The target is a single-stranded DNA binding protein, or possibly one domain of it: MFKNIQTIDNRIGARITELNPVYDSRKSFYGKAMVLEDGNTIALRSYDTIVAEIKDGKAEVYGTYSMTTMRHIKDFLYQNGFEVGTKKFIEKTYIKG

The starting design is an 88-residue minibinder: QSASERAREALSLIIAYLESKGEEGSPLYRLLVRLLEKAPDSVFSFSGARGMARRIEEAERDPEADRRFRKAAERWAERLARRARRAQ

Predicted complex (target, then binder):
């Protein structure tokens, strides 16, 4: 789980790339959404917070966030093959209880 | 079914969609075919590619859905290609 940020920041082979919108109507997220890739895991950083991950074909969203961060999360999920929908749908589907 | 198997299946569905549109000559088609033929399983292990059939059905019915679908497929293929180069 990327809630231990040391795993991401200190990690061997981690790559950081910008997430650009495909699902959202905006033309850019202005560098505020970044994808961190490490081995079998990719994670989304929205602003300064790791908010979601995909590991072993499963996605997890770490909590409830602002609408701007939700836009980043939707594109992160969509671009990696996961179903997206409303904020409520995302929260029900991807936040672990 | 493993994450790698799901990802390869999703790739195959995208390839079939492009074939149905006569796009066998497109850069996206060629990249996807190359990935399916050549990339090791480790390239596909993180993908969650569920619901690809539904996305294709939406793309067939709605030009805006098709545009989003194609952009997402391109981005996914580029990520897989980068991973494949590292695995070399």

The target site combines helical residues Y78, Q79 and N80 with the adjoining G81–V84 loop, strand residues such as T17, E37 and I42, and loops carrying R15, V22, N40 and D56. It offers aromatic and aliphatic surfaces, charged side chains and backbone groups available for hydrogen bonding.

All structures and binding effects here are predicted by computation, and none is an experimental result. Each candidate adds binder mutations to the working design, the best one so far, and is ranked against it. At the outset, the binder has no reliably predicted position on the target.

## Candidate 1

A10G ranks about the same as the start. Removing a methyl group from the binder's first helix leaves its placement uncertain, so there are no dependable contacts to compare.

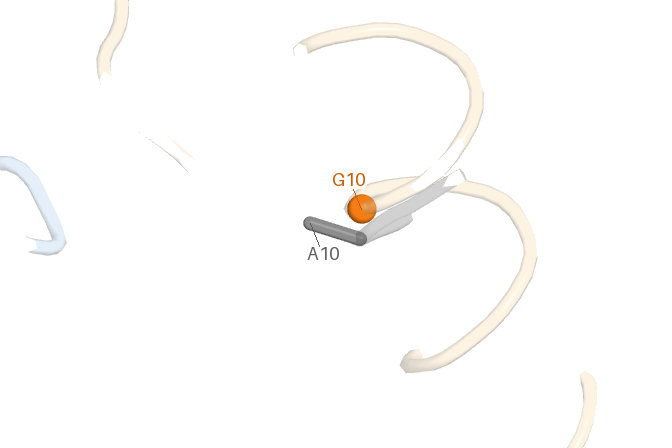
A10G, with the old side chain in gray and the new in orange; target residues, blue in these close-ups, are too distant to appear. The close-ups each come from a single predicted structure, whose polar contacts are dashed; some don't hold up in repeat predictions, and the text doesn't count them.

## Candidate 2

G48E ranks worse. It puts a negative charge in a binder loop and restricts a flexible backbone, but without a settled pose, contacts cannot explain the decline.

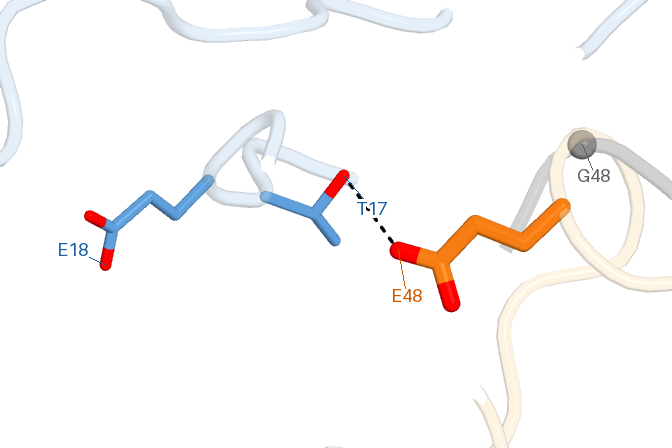
G48E near target T17 and E18, with the old binder overlaid on the new pose.

## Candidate 3

G48L+R79H also ranks worse. The loop gains a hydrophobic side chain and helix 4 loses an arginine. Docking is still uncertain and the effects cannot be separated, so the start remains the working design.

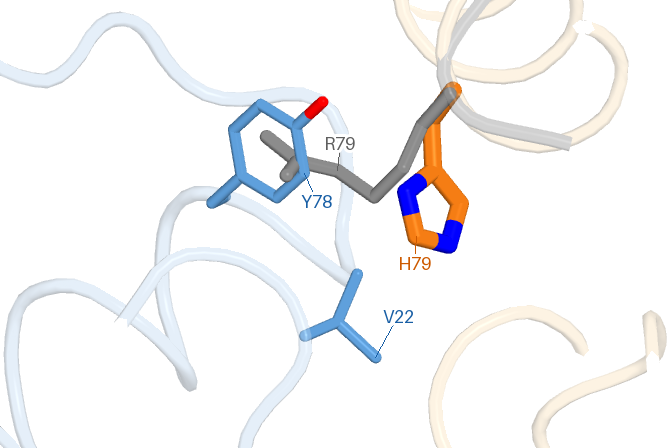
R79H near target V22 and Y78, with the old binder superimposed on the new pose.

## Candidate 4

S47F+R75I ranks far better and becomes the working design. The binder now adopts a credible pose. I75 in helix 4 packs against target Q79, while F47 in the loop grazes target N80, G81 and F82. Both mutations replace polar side chains with hydrophobic ones, which may favor burial against this patch, though this candidate cannot divide the credit.

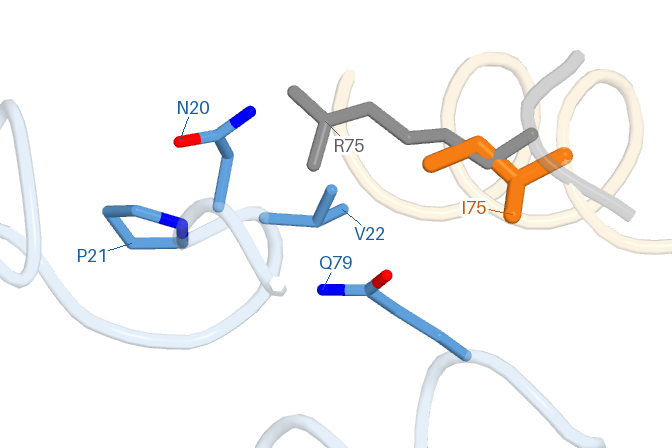
R75I with target N20, P21, V22 and Q79.

## Candidate 5

With F47S, the design ranks worse. Like phenylalanine, the restored serine only brushes the target, here at G57, N80 and F82. The losses lie elsewhere: binder G48 drops its backbone hydrogen bond to target N80, and binder F46 and W76 stop packing on target N40 and Q79, respectively. F47 therefore helps in this background, perhaps by positioning the loop, and it stays.

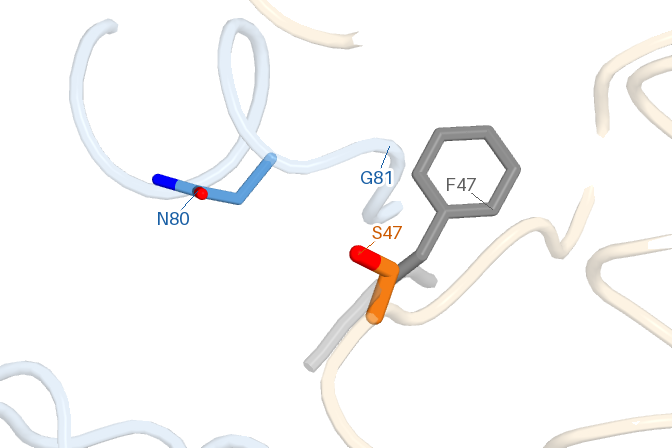
F47S beside target N80 and G81.

## Candidate 6

R55V ranks far worse. In helix 3, binder R55 hydrogen-bonds to the backbone of target Y78 and F82 and packs against Y78 and G81. Valine retains only a faint contact with Y78, and binder S45 loses its packing on target D56. A short side chain with no hydrogen-bond donor is probably a poor partner for this stretch of backbone.

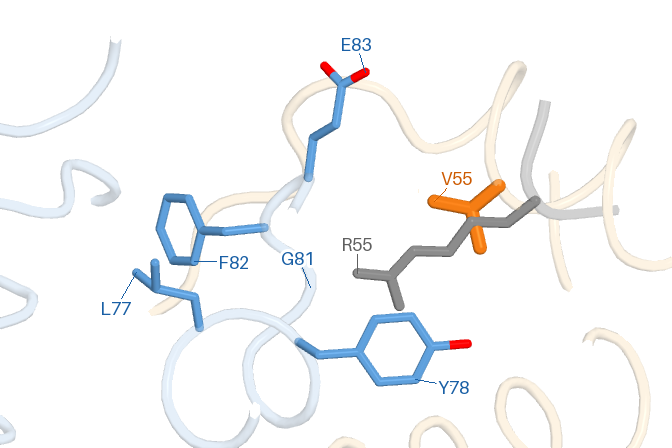
R55V among target L77, Y78, G81, F82 and E83.

## Candidate 7

R54K+R79K preserves both positive charges, yet ranks far worse. Binder R54 forms a salt bridge with target E83, whereas K54 makes no lasting contact. Binder R79 pairs with target E37, packs on I42 and hydrogen-bonds to N80, while K79 merely rests against target Q79. Binder R55 also loses its contacts with target G81 and F82.

Arginine's broad, flat tip offers hydrogen-bond geometries that lysine cannot reproduce. That may explain the drop, although either mutation could be mainly responsible.

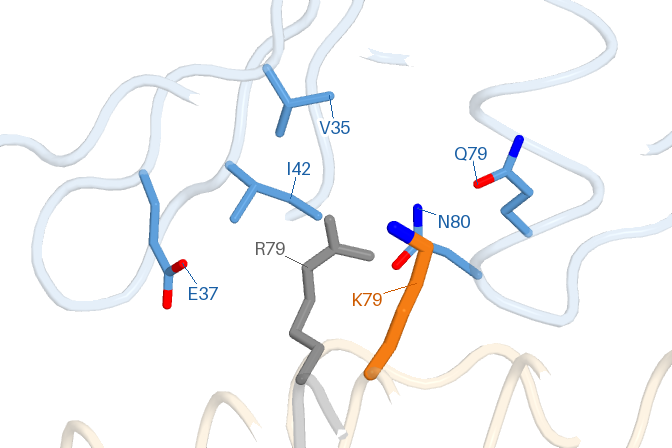
R79K with target V35, E37, I42, Q79 and N80.

## Candidate 8

F47Y+R82K ranks worse. Y47 packs on target N80, a closer contact than phenylalanine makes. In helix 4, however, K82 gives up the arginine's salt bridge to target E37 and its packing on target R15, while staying near R15's like charge. Binder R86 picks up a salt bridge to E37, but binder W76 loses its packing on target Q79 and N80. These losses plausibly outweigh the gains, and neither mutation is kept.

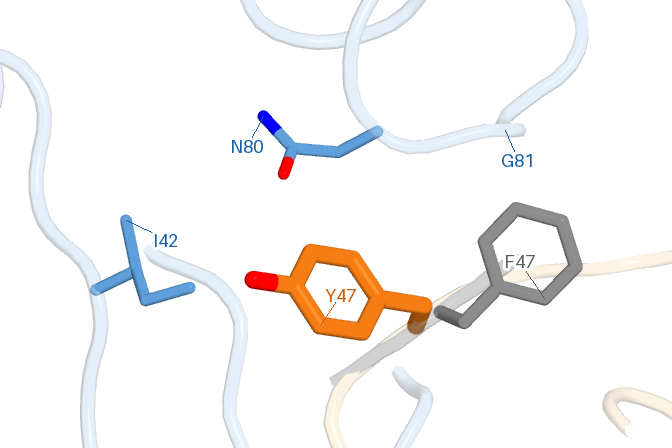
F47Y next to target I42, N80 and G81.

## Candidate 9

R55H ranks better and joins the working design. Histidine keeps the packing on target Y78 and G81 and the hydrogen bond to the F82 backbone, though the bond to Y78 is absent here. Binder G51 gains a backbone hydrogen bond with target G81, and binder A72 replaces W76 against target Q79.

Unlike valine, histidine can still donate a hydrogen bond. Its compact ring may also let helix 3 settle closer than arginine allows.

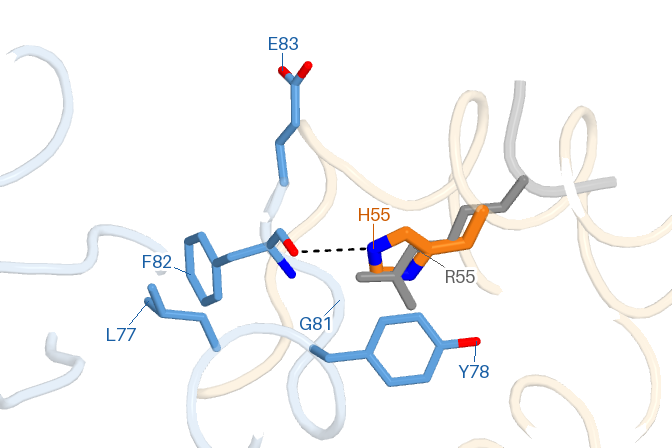
R55H among target L77, Y78, G81, F82 and E83.

## Candidate 10

S42T leaves the ranking essentially unchanged and is not adopted. Serine at this binder loop position has no stable target contact, and threonine just skims target N40. Binder F46 loses its packing on target G39, apparently at little cost.

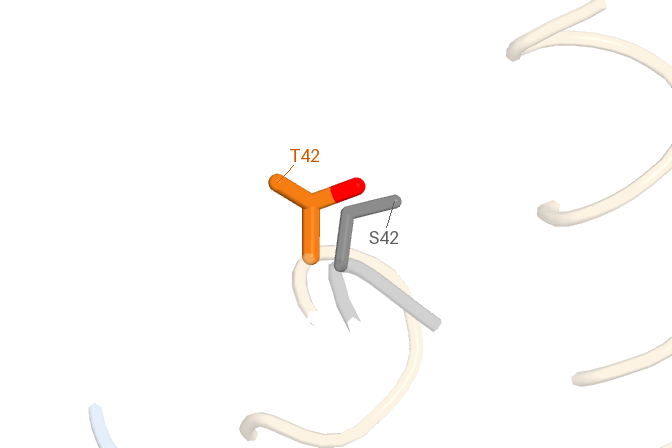
S42T, with no target residue near enough to show.

## Candidate 11

F46R+H55L ranks far worse, and the binder no longer docks convincingly. In the working design, F46 lies against target G39, N40, T41 and I42, while H55 engages target Y78, G81 and F82. Arginine brings charge to a packing position, and leucine cannot form histidine's hydrogen bond. The latter echoes R55V, but both mutations may contribute.

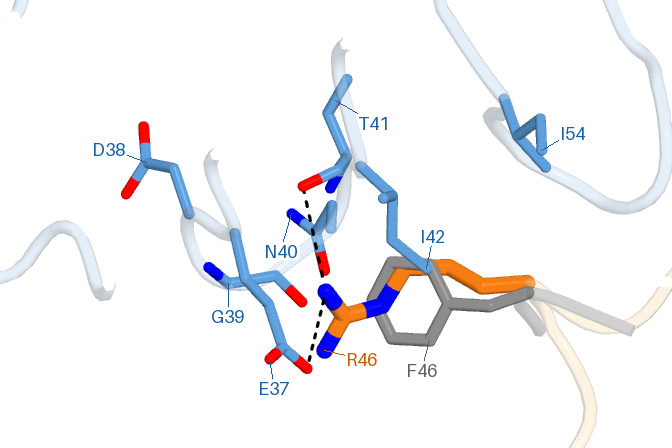
F46R with target E37 through I42, and I54.

## Candidate 12

K71W ranks worse. Lysine and tryptophan at this helix 4 position both pack on target V22, so the contacts do not explain the result. The larger hydrophobic side chain brings no new partner, and K71 stays.

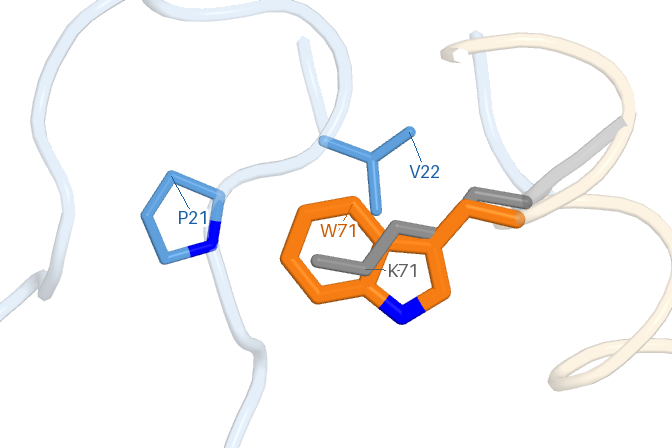
K71W beside target P21 and V22.

## Candidate 13

For G51Y+H55T, the ranking is far worse. Y51 in helix 3 packs on target E83 but loses glycine's backbone hydrogen bond to target G81. T55 has no persistent contact, forfeiting histidine's packing and hydrogen bond. Tyrosine may obstruct a close backbone approach, and threonine, though polar, may be too short to reach. Their separate costs are unknown.

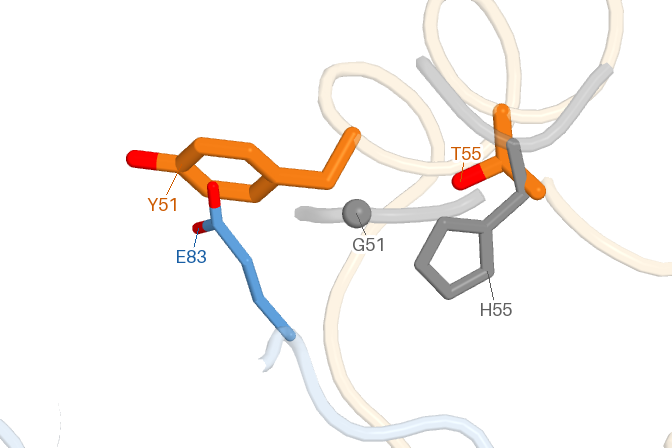
G51Y+H55T with target E83, the old binder overlaid on the new pose.

## Candidate 14

R6Q+F47G ranks better, and both mutations are carried forward. In helix 1, R6 only grazes target D56, whereas Q6 hydrogen-bonds to the backbone of target G57. G47 touches target N80 and F82 lightly, much as phenylalanine does. Some contacts disappear, including binder S45's backbone bond to target G57.

The gain could come from glutamine's new bond, from glycine letting the loop adjust, or from both. Although serine ranks below phenylalanine at position 47, an aromatic ring is evidently dispensable in this combination.

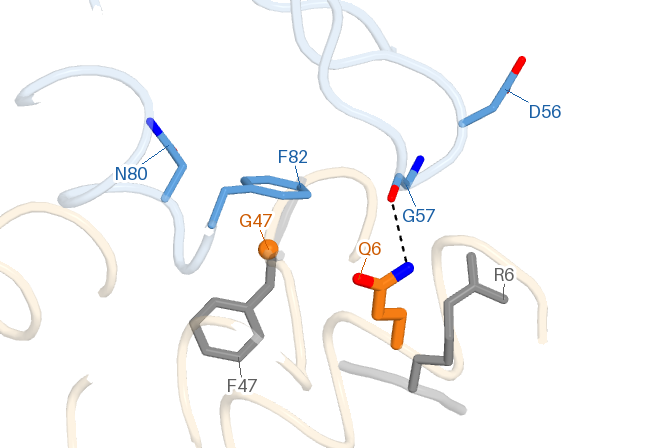
R6Q+F47G with target D56, G57, N80 and F82.

## Candidate 15

S45L+G51N ranks far worse. In the binder loop, leucine keeps serine's packing on target N40 but cannot retain its hydrogen bond. N51 packs on target F82, while binder positions 51 and 52 both lose their backbone bonds to target G81. New contacts from binder F46 and G47 to target N80 do not compensate. As with tyrosine, a side chain at 51 may hold helix 3 away, though neither replacement is tested alone.

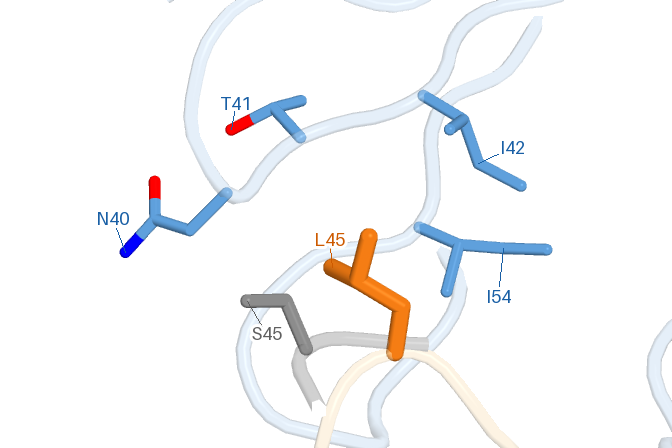
S45L near target N40, T41, I42 and I54.

## Candidate 16

F46Q ranks about level with the working design, which keeps F46. Glutamine preserves the packing on target I42, adds packing on N40 and hydrogen-bonds to the G39 backbone. The cost of taking a polar group out of water may offset these additions.

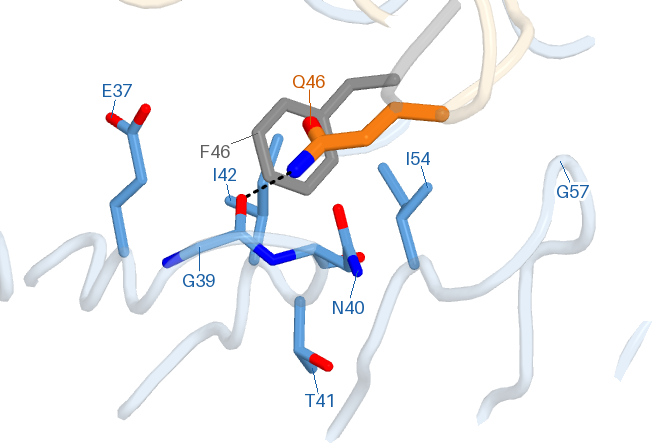
F46Q with target E37, G39 through I42, I54 and G57.

## What this target wants

The best design is candidate 14, carrying R6Q, S47G, R55H and R75I: QSASEQAREALSLIIAYLESKGEEGSPLYRLLVRLLEKAPDSVFSFGGARGMARHIEEAERDPEADRRFRKAAEIWAERLARRARRAQ

It ranks far better than the start, and its interface is predicted with confidence.

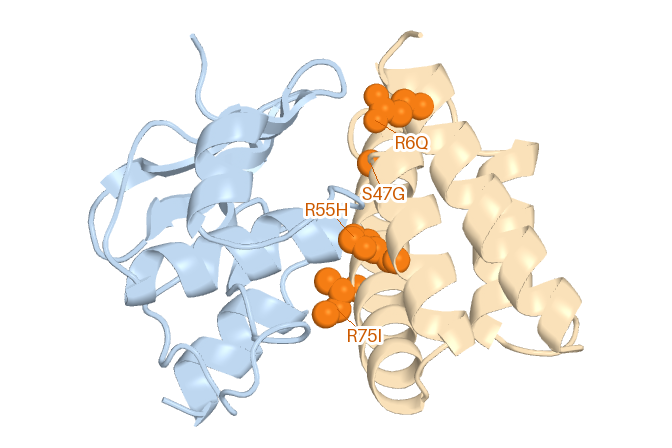
The final complex, with the target in pale blue, the binder in pale orange and side chains that differ from the start as orange spheres.

The predictions favor a close fit to the target backbone from Y78 to F82. Binder G48 makes a backbone hydrogen bond with target N80, and binder G51 and M52 do so with target G81. Position 55 suits a hydrogen-bond donor that also packs, with histidine ahead of arginine. In the final model, H55 bonds to the backbone of both target Y78 and F82.

Around this core, the models favor arginines facing the target's glutamates: binder R54 at E83, and R79, R83 and R86 at E37. Binder R68, K71 and A72 cover the patch formed by target V22, Y23, Y78 and Q79, while binder S45 and Q6 hydrogen-bond to target N40 and G57, respectively. Position 46 accepts phenylalanine or glutamine against target I42. Isoleucine at 75 and glycine at 47 belong to the best design, but neither has an isolated benefit.

The predictions argue against short or purely aliphatic side chains at 55 and against tryptophan at 71. On the weaker evidence of paired mutations, they also discourage replacing glycine at 48 or 51, although only at 48 is there a single-mutation result as well, and swapping lysine for the salt-bridging arginines.